Tuning a nanobody against the PDZ domain of PRKCA-binding protein

The target is the PDZ domain of human PRKCA-binding protein: KVTLQKDAQNLIGISIGGGAQYCPCLYIVQVFDNTPAALDGTVAAGDEITGVNGRSIKGKTKVEVAKMIQEVKGEVTIHYNKLQ

The starting binder is a 125-residue nanobody: EVQLVESGGGVVQPGRSLRLSCAASGFTISKSPMHWVRQAPGKGLEWIGNILPRGVKLYNPSLKSLVTISRDDSTNTLYLQMNSLRAEDTAIYYCARDEPYTLYRREHEDYVDSWGKGTLVTVSS

Computed backbone of the complex, before any changes:
Amino acid sequence: KVTLQKDAQNLIGISIGGGAQYCPCLYIVQVFDNTPAALDGTVAAGDEITGVNGRSIKGKTKVEVAKMIQEVKGEVTIHYNKLQ
Amino acid sequence: EVQLVESGGGVVQPGRSLRLSCAASGFTISKSPMHWVRQAPGKGLEWIGNILPRGVKLYNPSLKSLVTISRDDSTNTLYLQMNSLRAEDTAIYYCARDEPYTLYRREHEDYVDSWGKGTLVTVSS
Repeated sequence: KVTLQKDAQNLIGISIGGGAQYCPCLYIVQVFDNTPAALDGTVAAGDEITGVNGRSIKGKTKVEVAKMIQEVKGEVTIHYNKLQ
Repeated sequence: EVQLVESGGGVVQPGRSLRLSCAASGFTISKSPMHWVRQAPGKGLEWIGNILPRGVKLYNPSLKSLVTISRDDSTNTLYLQMNSLRAEDTAIYYCARDEPYTLYRREHEDYVDSWGKGTLVTVSS
């Protein structure tokens, strides 16, 4: 897991894919330059998201997970598996 | 309009290889995550893998040694190469466009995932 400090717009600088029938897993599509996620360096494109602040994201859509991340203020803990 | 048209399916003998195509129109294939999925008779959807805009590929671990996903940006076409085909690989194969949800400088975007109509692969001994 990794804890990221959110920026002034309450964002960490990633995009999320999956969370659908064709791909039930949630994965990071992109880590944007000069963002909390990029400056931290822990997560990268292709990593699977498994939880947010200790809450499992199993069965959730990418929109639901994005909202879970957005609703947390100040810092957020992302649970992940690295791309193998 | 966004369209995905799969082709290349048919009847093949076990042990043979087959390459499926997914012709995309209405968007640039290299700008979206693209997935292959399949559905065997009487079963649910099985995710095969994807290719991300920057070329990162993810695969279902159970299929990783048997399949390769690629794309040709000049023809806007996604490919699935399947090797050492088995009877259990008999399925309808679909490509799908995944619209990412972006948590960067924008609050949200409207998202519409897209599917092809599928191409049937039958592996018959």

Residues are numbered sequentially along each chain, not by an antibody scheme. All structures and binding outcomes here are computed predictions, and none has been measured.

The nanobody's CDR3 loop lies along a target strand, with Tyr101 and Leu103 making backbone hydrogen bonds to the target's Gly13, Ile14 and Ile16 while their side chains rest against a helix. Nearby, binder residues including His35, Val37, Trp47 and Trp115 surround the target's Tyr22. The binder's Asp98 and Asp113 both hydrogen bond to that tyrosine and form salt bridges with target Lys62. From CDR2, Leu52 and Leu58 lean on target Tyr27.

Each mutant is built on, and compared with, the best design so far, called the reference.

1. Asp113 to Val scores above the starting design in predicted binding and becomes the reference. This CDR3 position gives up its hydrogen bond to target Tyr22 and its salt bridge with Lys62, but still touches the tyrosine. With the binder's Asp98 already serving both partners, a small hydrophobic side chain may suit the spot better than a second acid. The binder's Tyr111 also gains contact with target Val63.

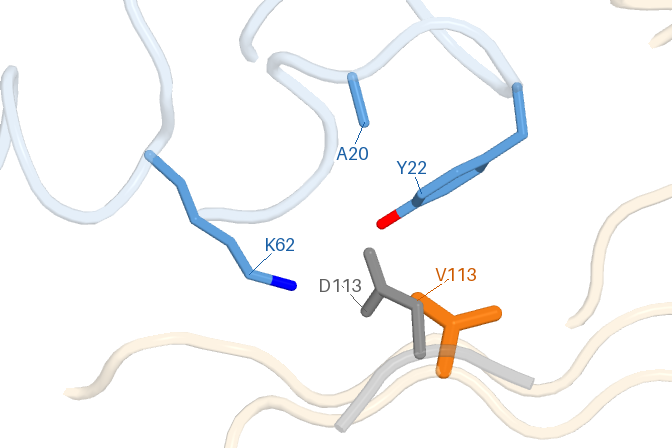
Binder Asp113 to Val, with the old side chain in gray, the new one in orange, and target Ala20, Tyr22 and Lys62 in blue. These views use one predicted model apiece and draw its polar contacts as dashes; only those that persist from model to model count as bonds in the text.

2. Carrying Tyr101 to Ile, the binder is predicted to attach less firmly. Isoleucine keeps the backbone bond to target Ile16 and the helix contacts at Lys62, Val63 and Ala66, and even adds packing against Ile16. The contacts do not explain the loss.

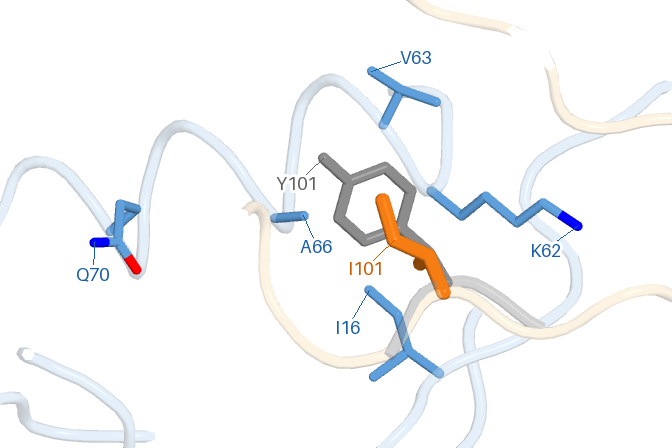
Binder Tyr101 to Ile, beside target Ile16, Lys62, Val63 and Ala66.

3. His35 to Trp and Leu103 to Val, placed together in the reference, shift predicted binding unfavorably. His35, in CDR1, normally fits against target Tyr22, Cys23 and Tyr27, while Leu103 reaches between strand and helix. The mutant cannot be placed reliably, so crowding by tryptophan and the shorter reach of valine are only possible explanations.

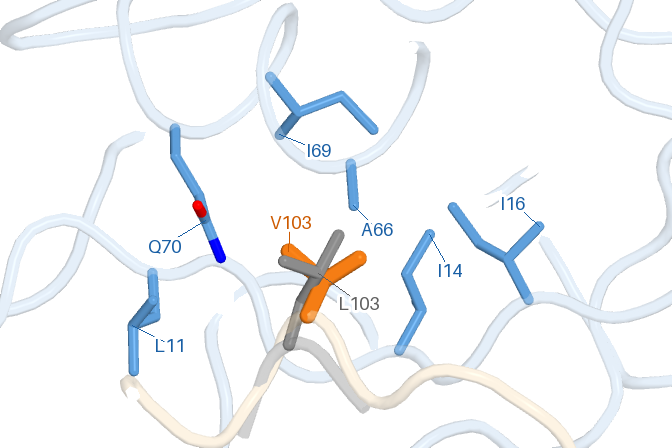
Binder Leu103 to Val, among target Ile14, Ala66, Ile69 and Gln70.

4. Tyr101 to Arg with Val113 to Pro gives a binder predicted to be looser than the reference. Arginine keeps the backbone bond to target Ile16, but both it and the binder's Tyr111 lose touch with target Val63. Proline still meets target Tyr22, though it may constrain the loop. Either mutation could be responsible.

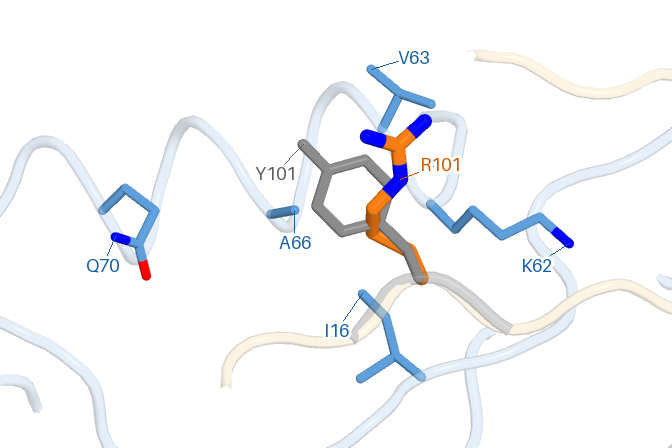
Binder Tyr101 to Arg, with target Ile16, Lys62, Val63 and Ala66.

5. With Asp98 to Glu and Tyr104 to Asn in place, the target is predicted to be engaged better, and both CDR3 mutations are carried forward. Glutamate keeps the hydrogen bonds to target Gly18, Tyr22 and Tyr27 and the salt bridge with Lys62, and also reaches Gly17. Asparagine gives up the tyrosine's contacts with target Gly13, Phe32 and Thr35. Elsewhere, the binder's Asn50 gains a hydrogen bond to target Tyr27. The longer acid may fit better, but neither mutation is tested alone.

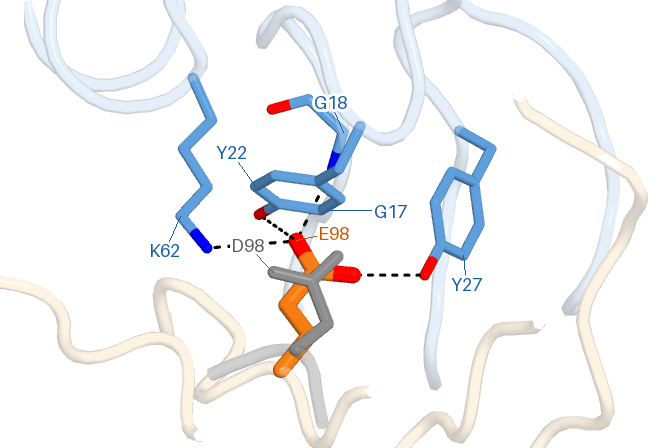
Binder Asp98 to Glu, among target Gly17, Gly18, Tyr22, Tyr27 and Lys62.

6. The expected effect of Leu103 to Ala is weaker binding. Leucine nestles among target Ile14, Ala66, Ile69 and Gln70, whereas alanine only grazes the site and loses the backbone bond to Ile14. A methyl group is probably too small for this largely hydrophobic pocket.

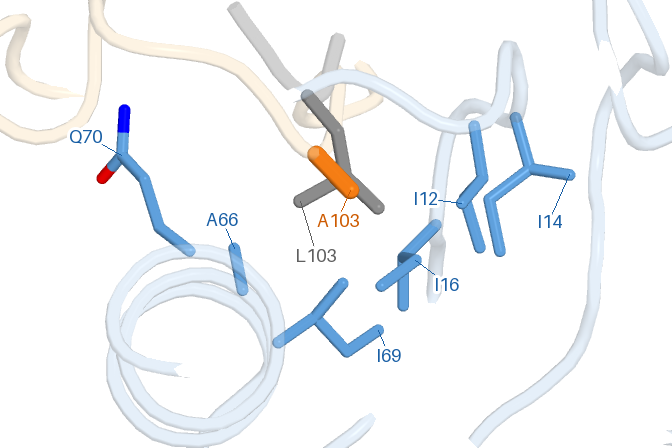
Binder Leu103 to Ala, with target Ile14, Ala66, Ile69 and Gln70.

7. His35 to Ile falls below the reference in predicted binding. Isoleucine still touches target Tyr22 but no longer meets Cys23 or Tyr27. The flat histidine ring seems to span the two tyrosines in a way that a branched aliphatic side chain cannot.

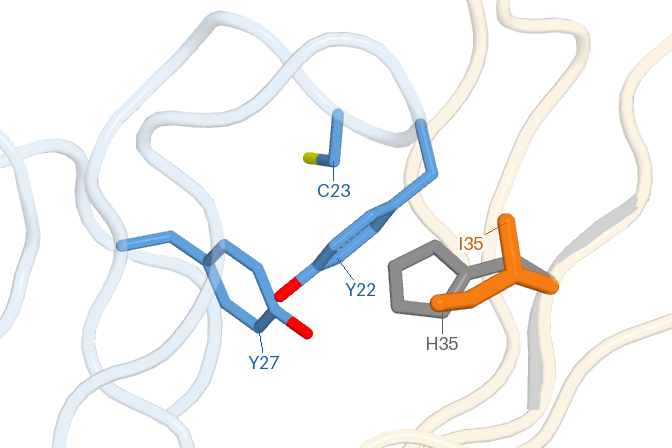
Binder His35 to Ile, beside target Tyr22, Cys23 and Tyr27.

8. Carrying Glu98 to Val and Tyr101 to Met, the binder is expected to hold on far less firmly. No dependable model of the complex emerges. Valine cannot supply glutamate's side-chain hydrogen bonds or its salt bridge to target Lys62, which is a plausible cause, although methionine may contribute.

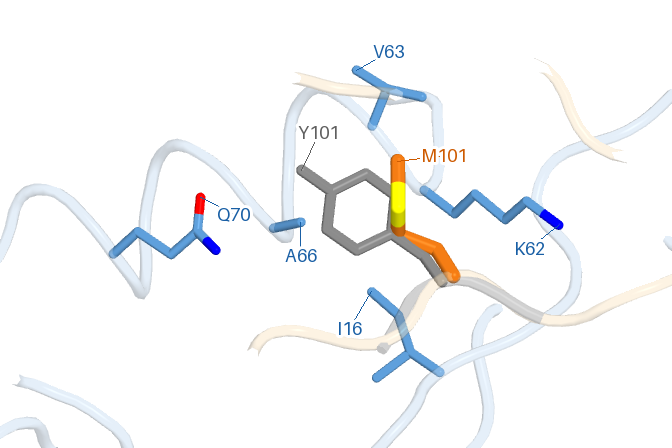
Binder Tyr101 to Met, near target Ile16, Lys62, Val63 and Ala66.

9. Lys57 to Asn and Leu58 to Asn, both in CDR2, shift predicted binding sharply for the worse. Position 57 only brushes target Leu83 before and after. Position 58 keeps its contact with Leu83 but loses target Tyr27 and Gly46, and the binder's Asn50 and Val56 let go of target Tyr27 and Ala45, respectively. Looser CDR2 packing may matter, but the two mutations cannot be separated.

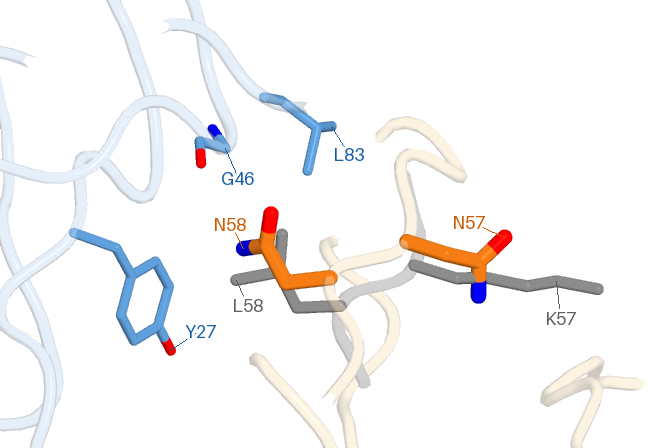
Binder Lys57 to Asn and Leu58 to Asn, with target Tyr27, Gly46 and Leu83.

10. Glu98 to Val with Arg105 to Leu yields a binder predicted to be far looser, with no trustworthy bound structure. The binder's Arg105, in CDR3, hardly reaches target Gln70, whereas Glu98 holds a whole polar network. A second large drop involving Val98 points toward the missing glutamate, without isolating it.

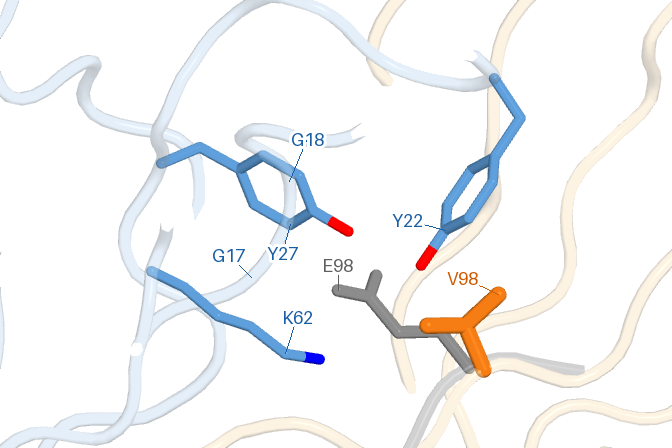
Binder Glu98 to Val, among target Gly18, Tyr22, Tyr27 and Lys62.

11. With Tyr101 to Val in place, the target is predicted to be engaged about as well as before, so the reference keeps tyrosine. Valine loses target Ala66 but retains Lys62, Val63 and the backbone bond to Ile16. An aromatic ring appears dispensable here, though isoleucine's loss in an earlier reference warns that hydrophobic residues may not be interchangeable.

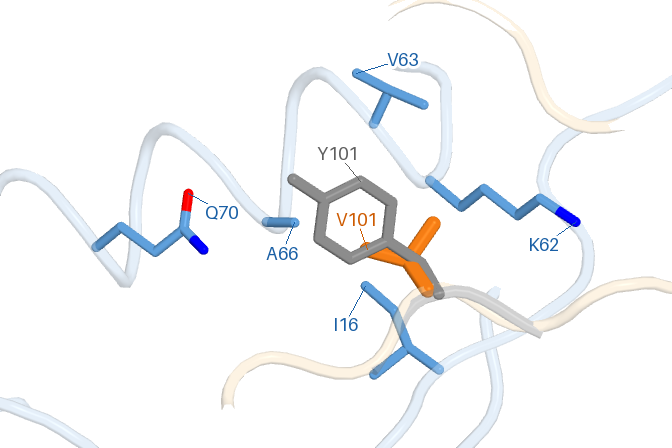
Binder Tyr101 to Val, beside target Ile16, Lys62, Val63 and Ala66.

12. The expected effect of Glu98 to Asn with Val113 to Tyr is much weaker binding. Asparagine makes only a hydrogen bond to target Lys62, giving up the salt bridge and the bonds to Gly18, Tyr22 and Tyr27. The new Tyr113 still lies against target Tyr22, while the binder's His35 loses target Tyr27. The dismantled polar network is the likelier cause, though added bulk at 113 could also hurt.

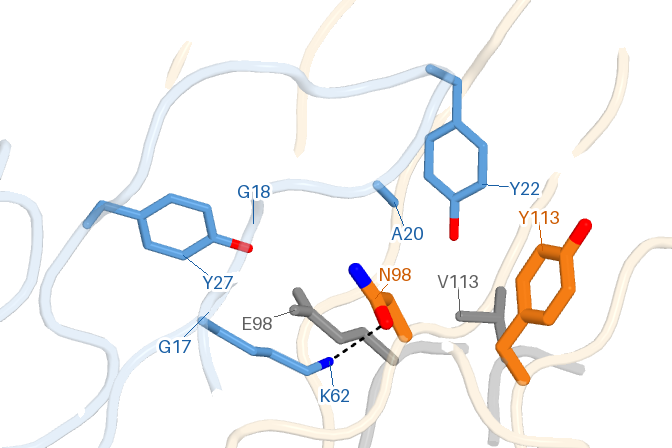
Binder Glu98 to Asn and Val113 to Tyr, with target Gly18, Tyr22, Tyr27 and Lys62.

13. Tyr101 to Phe with Thr102 to Asp comes out about level with the reference in predicted binding, and neither is kept. Phenylalanine reproduces the tyrosine's contacts, and aspartate rests on target Phe32 as threonine does. This suggests that neither hydroxyl group is essential.

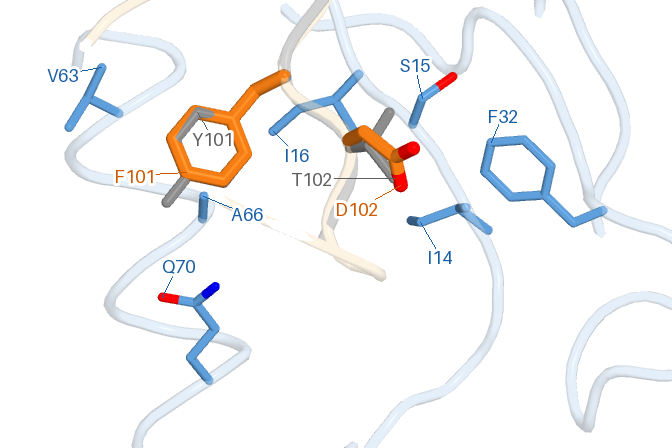
Binder Tyr101 to Phe and Thr102 to Asp, near target Ile16, Phe32, Val63 and Ala66.

14. Carrying Leu58 to Thr and Leu103 to Phe, the binder is predicted to attach about as firmly, and the reference stands. Phenylalanine fills the same pocket as leucine, though without the backbone bond to target Ile14. Threonine loses target Tyr27 and Gly46, just as asparagine does in mutant 9. Either phenylalanine compensates, or those lost contacts do not by themselves explain that earlier drop.

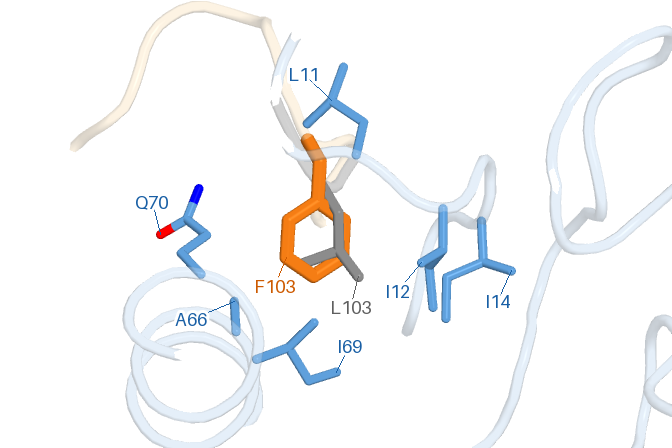
Binder Leu103 to Phe, among target Ile14, Ala66, Ile69 and Gln70.

15. Thr102 to Asn and Tyr111 to Lys, placed in the reference, shift predicted binding favorably, and both are carried forward. Asparagine stays on target Phe32, while lysine keeps contact with target Lys62 and loses Val63. The new contacts appear elsewhere in CDR3, where Leu103 reaches target Ile16 and Asn104 meets target Phe32. The loop may be settling more snugly, with the credit belonging to the pair.

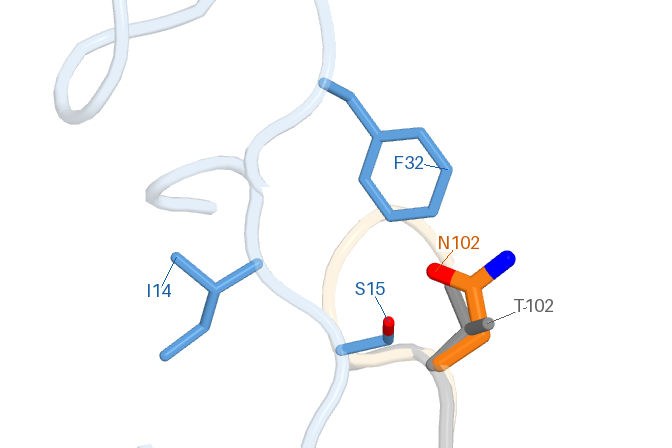
Binder Thr102 to Asn, beside target Ile14, Ser15 and Phe32.

16. Leu103 to Gln gives a binder predicted to be far looser than the reference. The backbone bond to target Ile14 survives, but packing against Ile14, Ile16, Ala66 and Gln70 disappears. Glutamine is close to leucine in size, so the likely problem is a polar amide facing a greasy pocket.

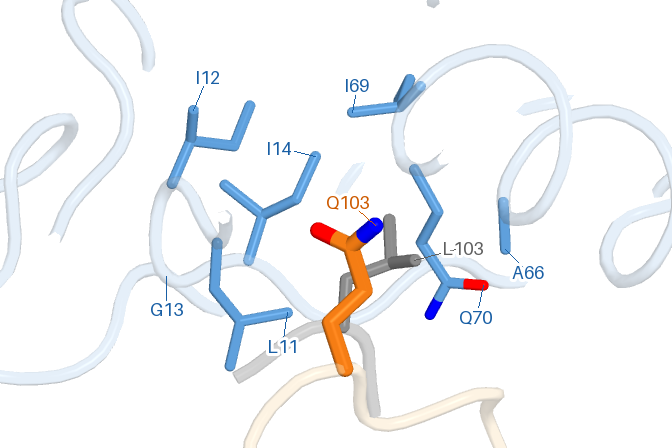
Binder Leu103 to Gln, with target Ile14, Ala66, Ile69 and Gln70.

17. With His35 to Ile and Tyr101 to Leu in place, the target is predicted to be engaged less well. Isoleucine again loses target Cys23 and Tyr27, and leucine loses target Ala66. New contacts from the binder's Arg106, Glu107 and His108 to target Leu11, Gln70 and Lys67 apparently do not compensate. The result agrees with Ile35 alone, leaving leucine's role unclear.

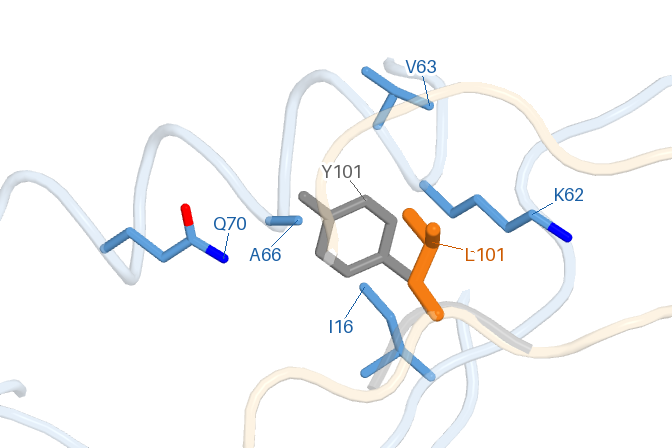
Binder Tyr101 to Leu, near target Ile16, Lys62, Val63 and Ala66.

18. The expected effect of Pro100 to Lys with Asn102 to Ser is much weaker binding. Lysine keeps target Val29 and adds contact with Ser15 and a hydrogen bond to Gln30. Serine, however, only skims target Phe32, and the binder's Leu103 and Lys111 lose target Ile16 and Lys62, respectively. Proline's rigidity may help shape CDR3, though the smaller side chain at 102 could matter too.

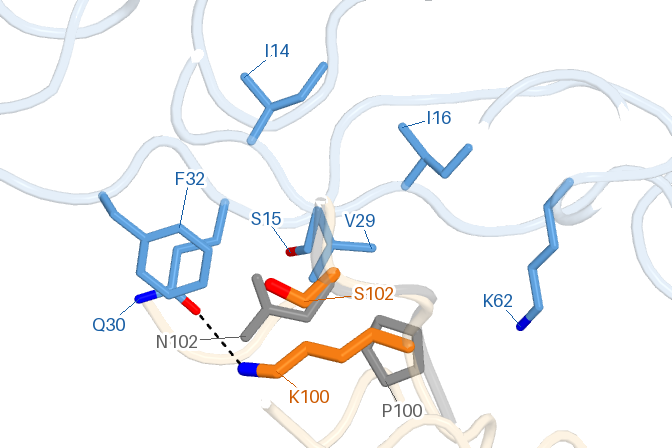
Binder Pro100 to Lys and Asn102 to Ser, with target Ser15, Val29, Gln30 and Phe32.

19. Lys57 to Trp ranks below the reference in predicted binding. Both side chains make only glancing contact with target Leu83, so the contacts offer no explanation for the cost of swapping this CDR2 charge for a large ring.

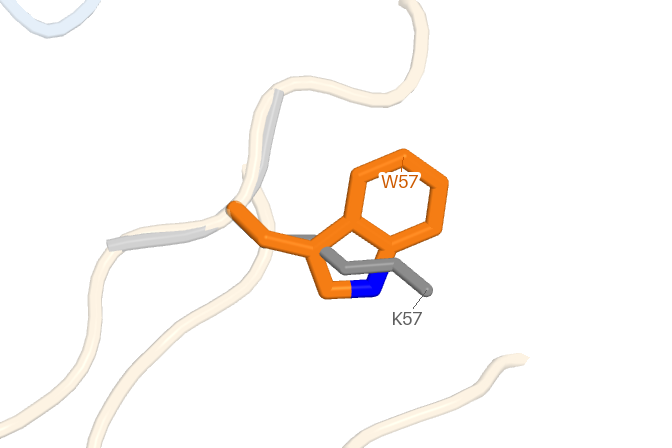
Binder Lys57 to Trp, with no target residue close enough to be drawn.

The best design overall is mutant 15, which carries Asp98 to Glu, Thr102 to Asn, Tyr104 to Asn, Tyr111 to Lys and Asp113 to Val, all in CDR3. Its interface is modelled with confidence, and its predicted binding is far better than that of the starting design.

Its sequence is: EVQLVESGGGVVQPGRSLRLSCAASGFTISKSPMHWVRQAPGKGLEWIGNILPRGVKLYNPSLKSLVTISRDDSTNTLYLQMNSLRAEDTAIYYCAREEPYNLNRREHEDKVVSWGKGTLVTVSS

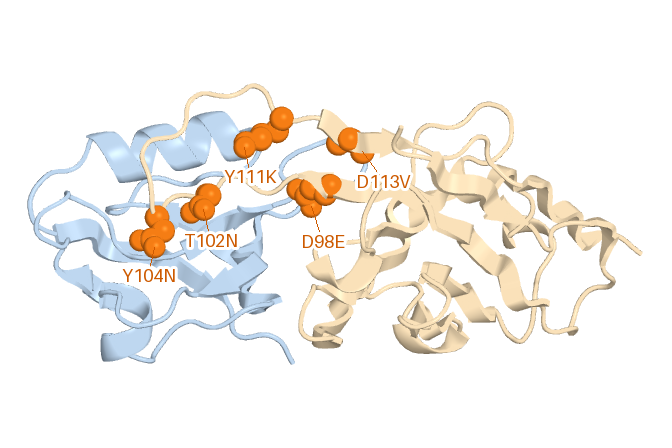
The final complex, with the target in pale blue, the binder in pale orange and the side chains that differ from the start as orange spheres.

The predictions favor a binder with one polar anchor and one hydrophobic anchor. The first is an acid at binder position 98, glutamate in the best design, linking target Gly18, Tyr22, Tyr27 and Lys62. Every mutant lacking that acid fares far worse, although each also carries another mutation. The second is a sizeable hydrophobic side chain at 103, between the target's strand and helix. Leucine suits it and phenylalanine is tolerated in a paired mutant, while alanine and especially glutamine are disfavored.

Around target Tyr22, the predictions prefer histidine to isoleucine at binder position 35 and valine to aspartate at 113, alongside the framework's Val37, Trp47 and Trp115. Binder position 101 pairs its backbone with target Ile16 and accepts tyrosine, phenylalanine or valine, though isoleucine does worse. Asn102, Asn104 and Lys111 are supported only as members of pairs. It is prudent to keep the binder's Pro100 and Lys57, and to avoid judging a mutation by added contacts alone, since several mutants gain them and still lose predicted affinity.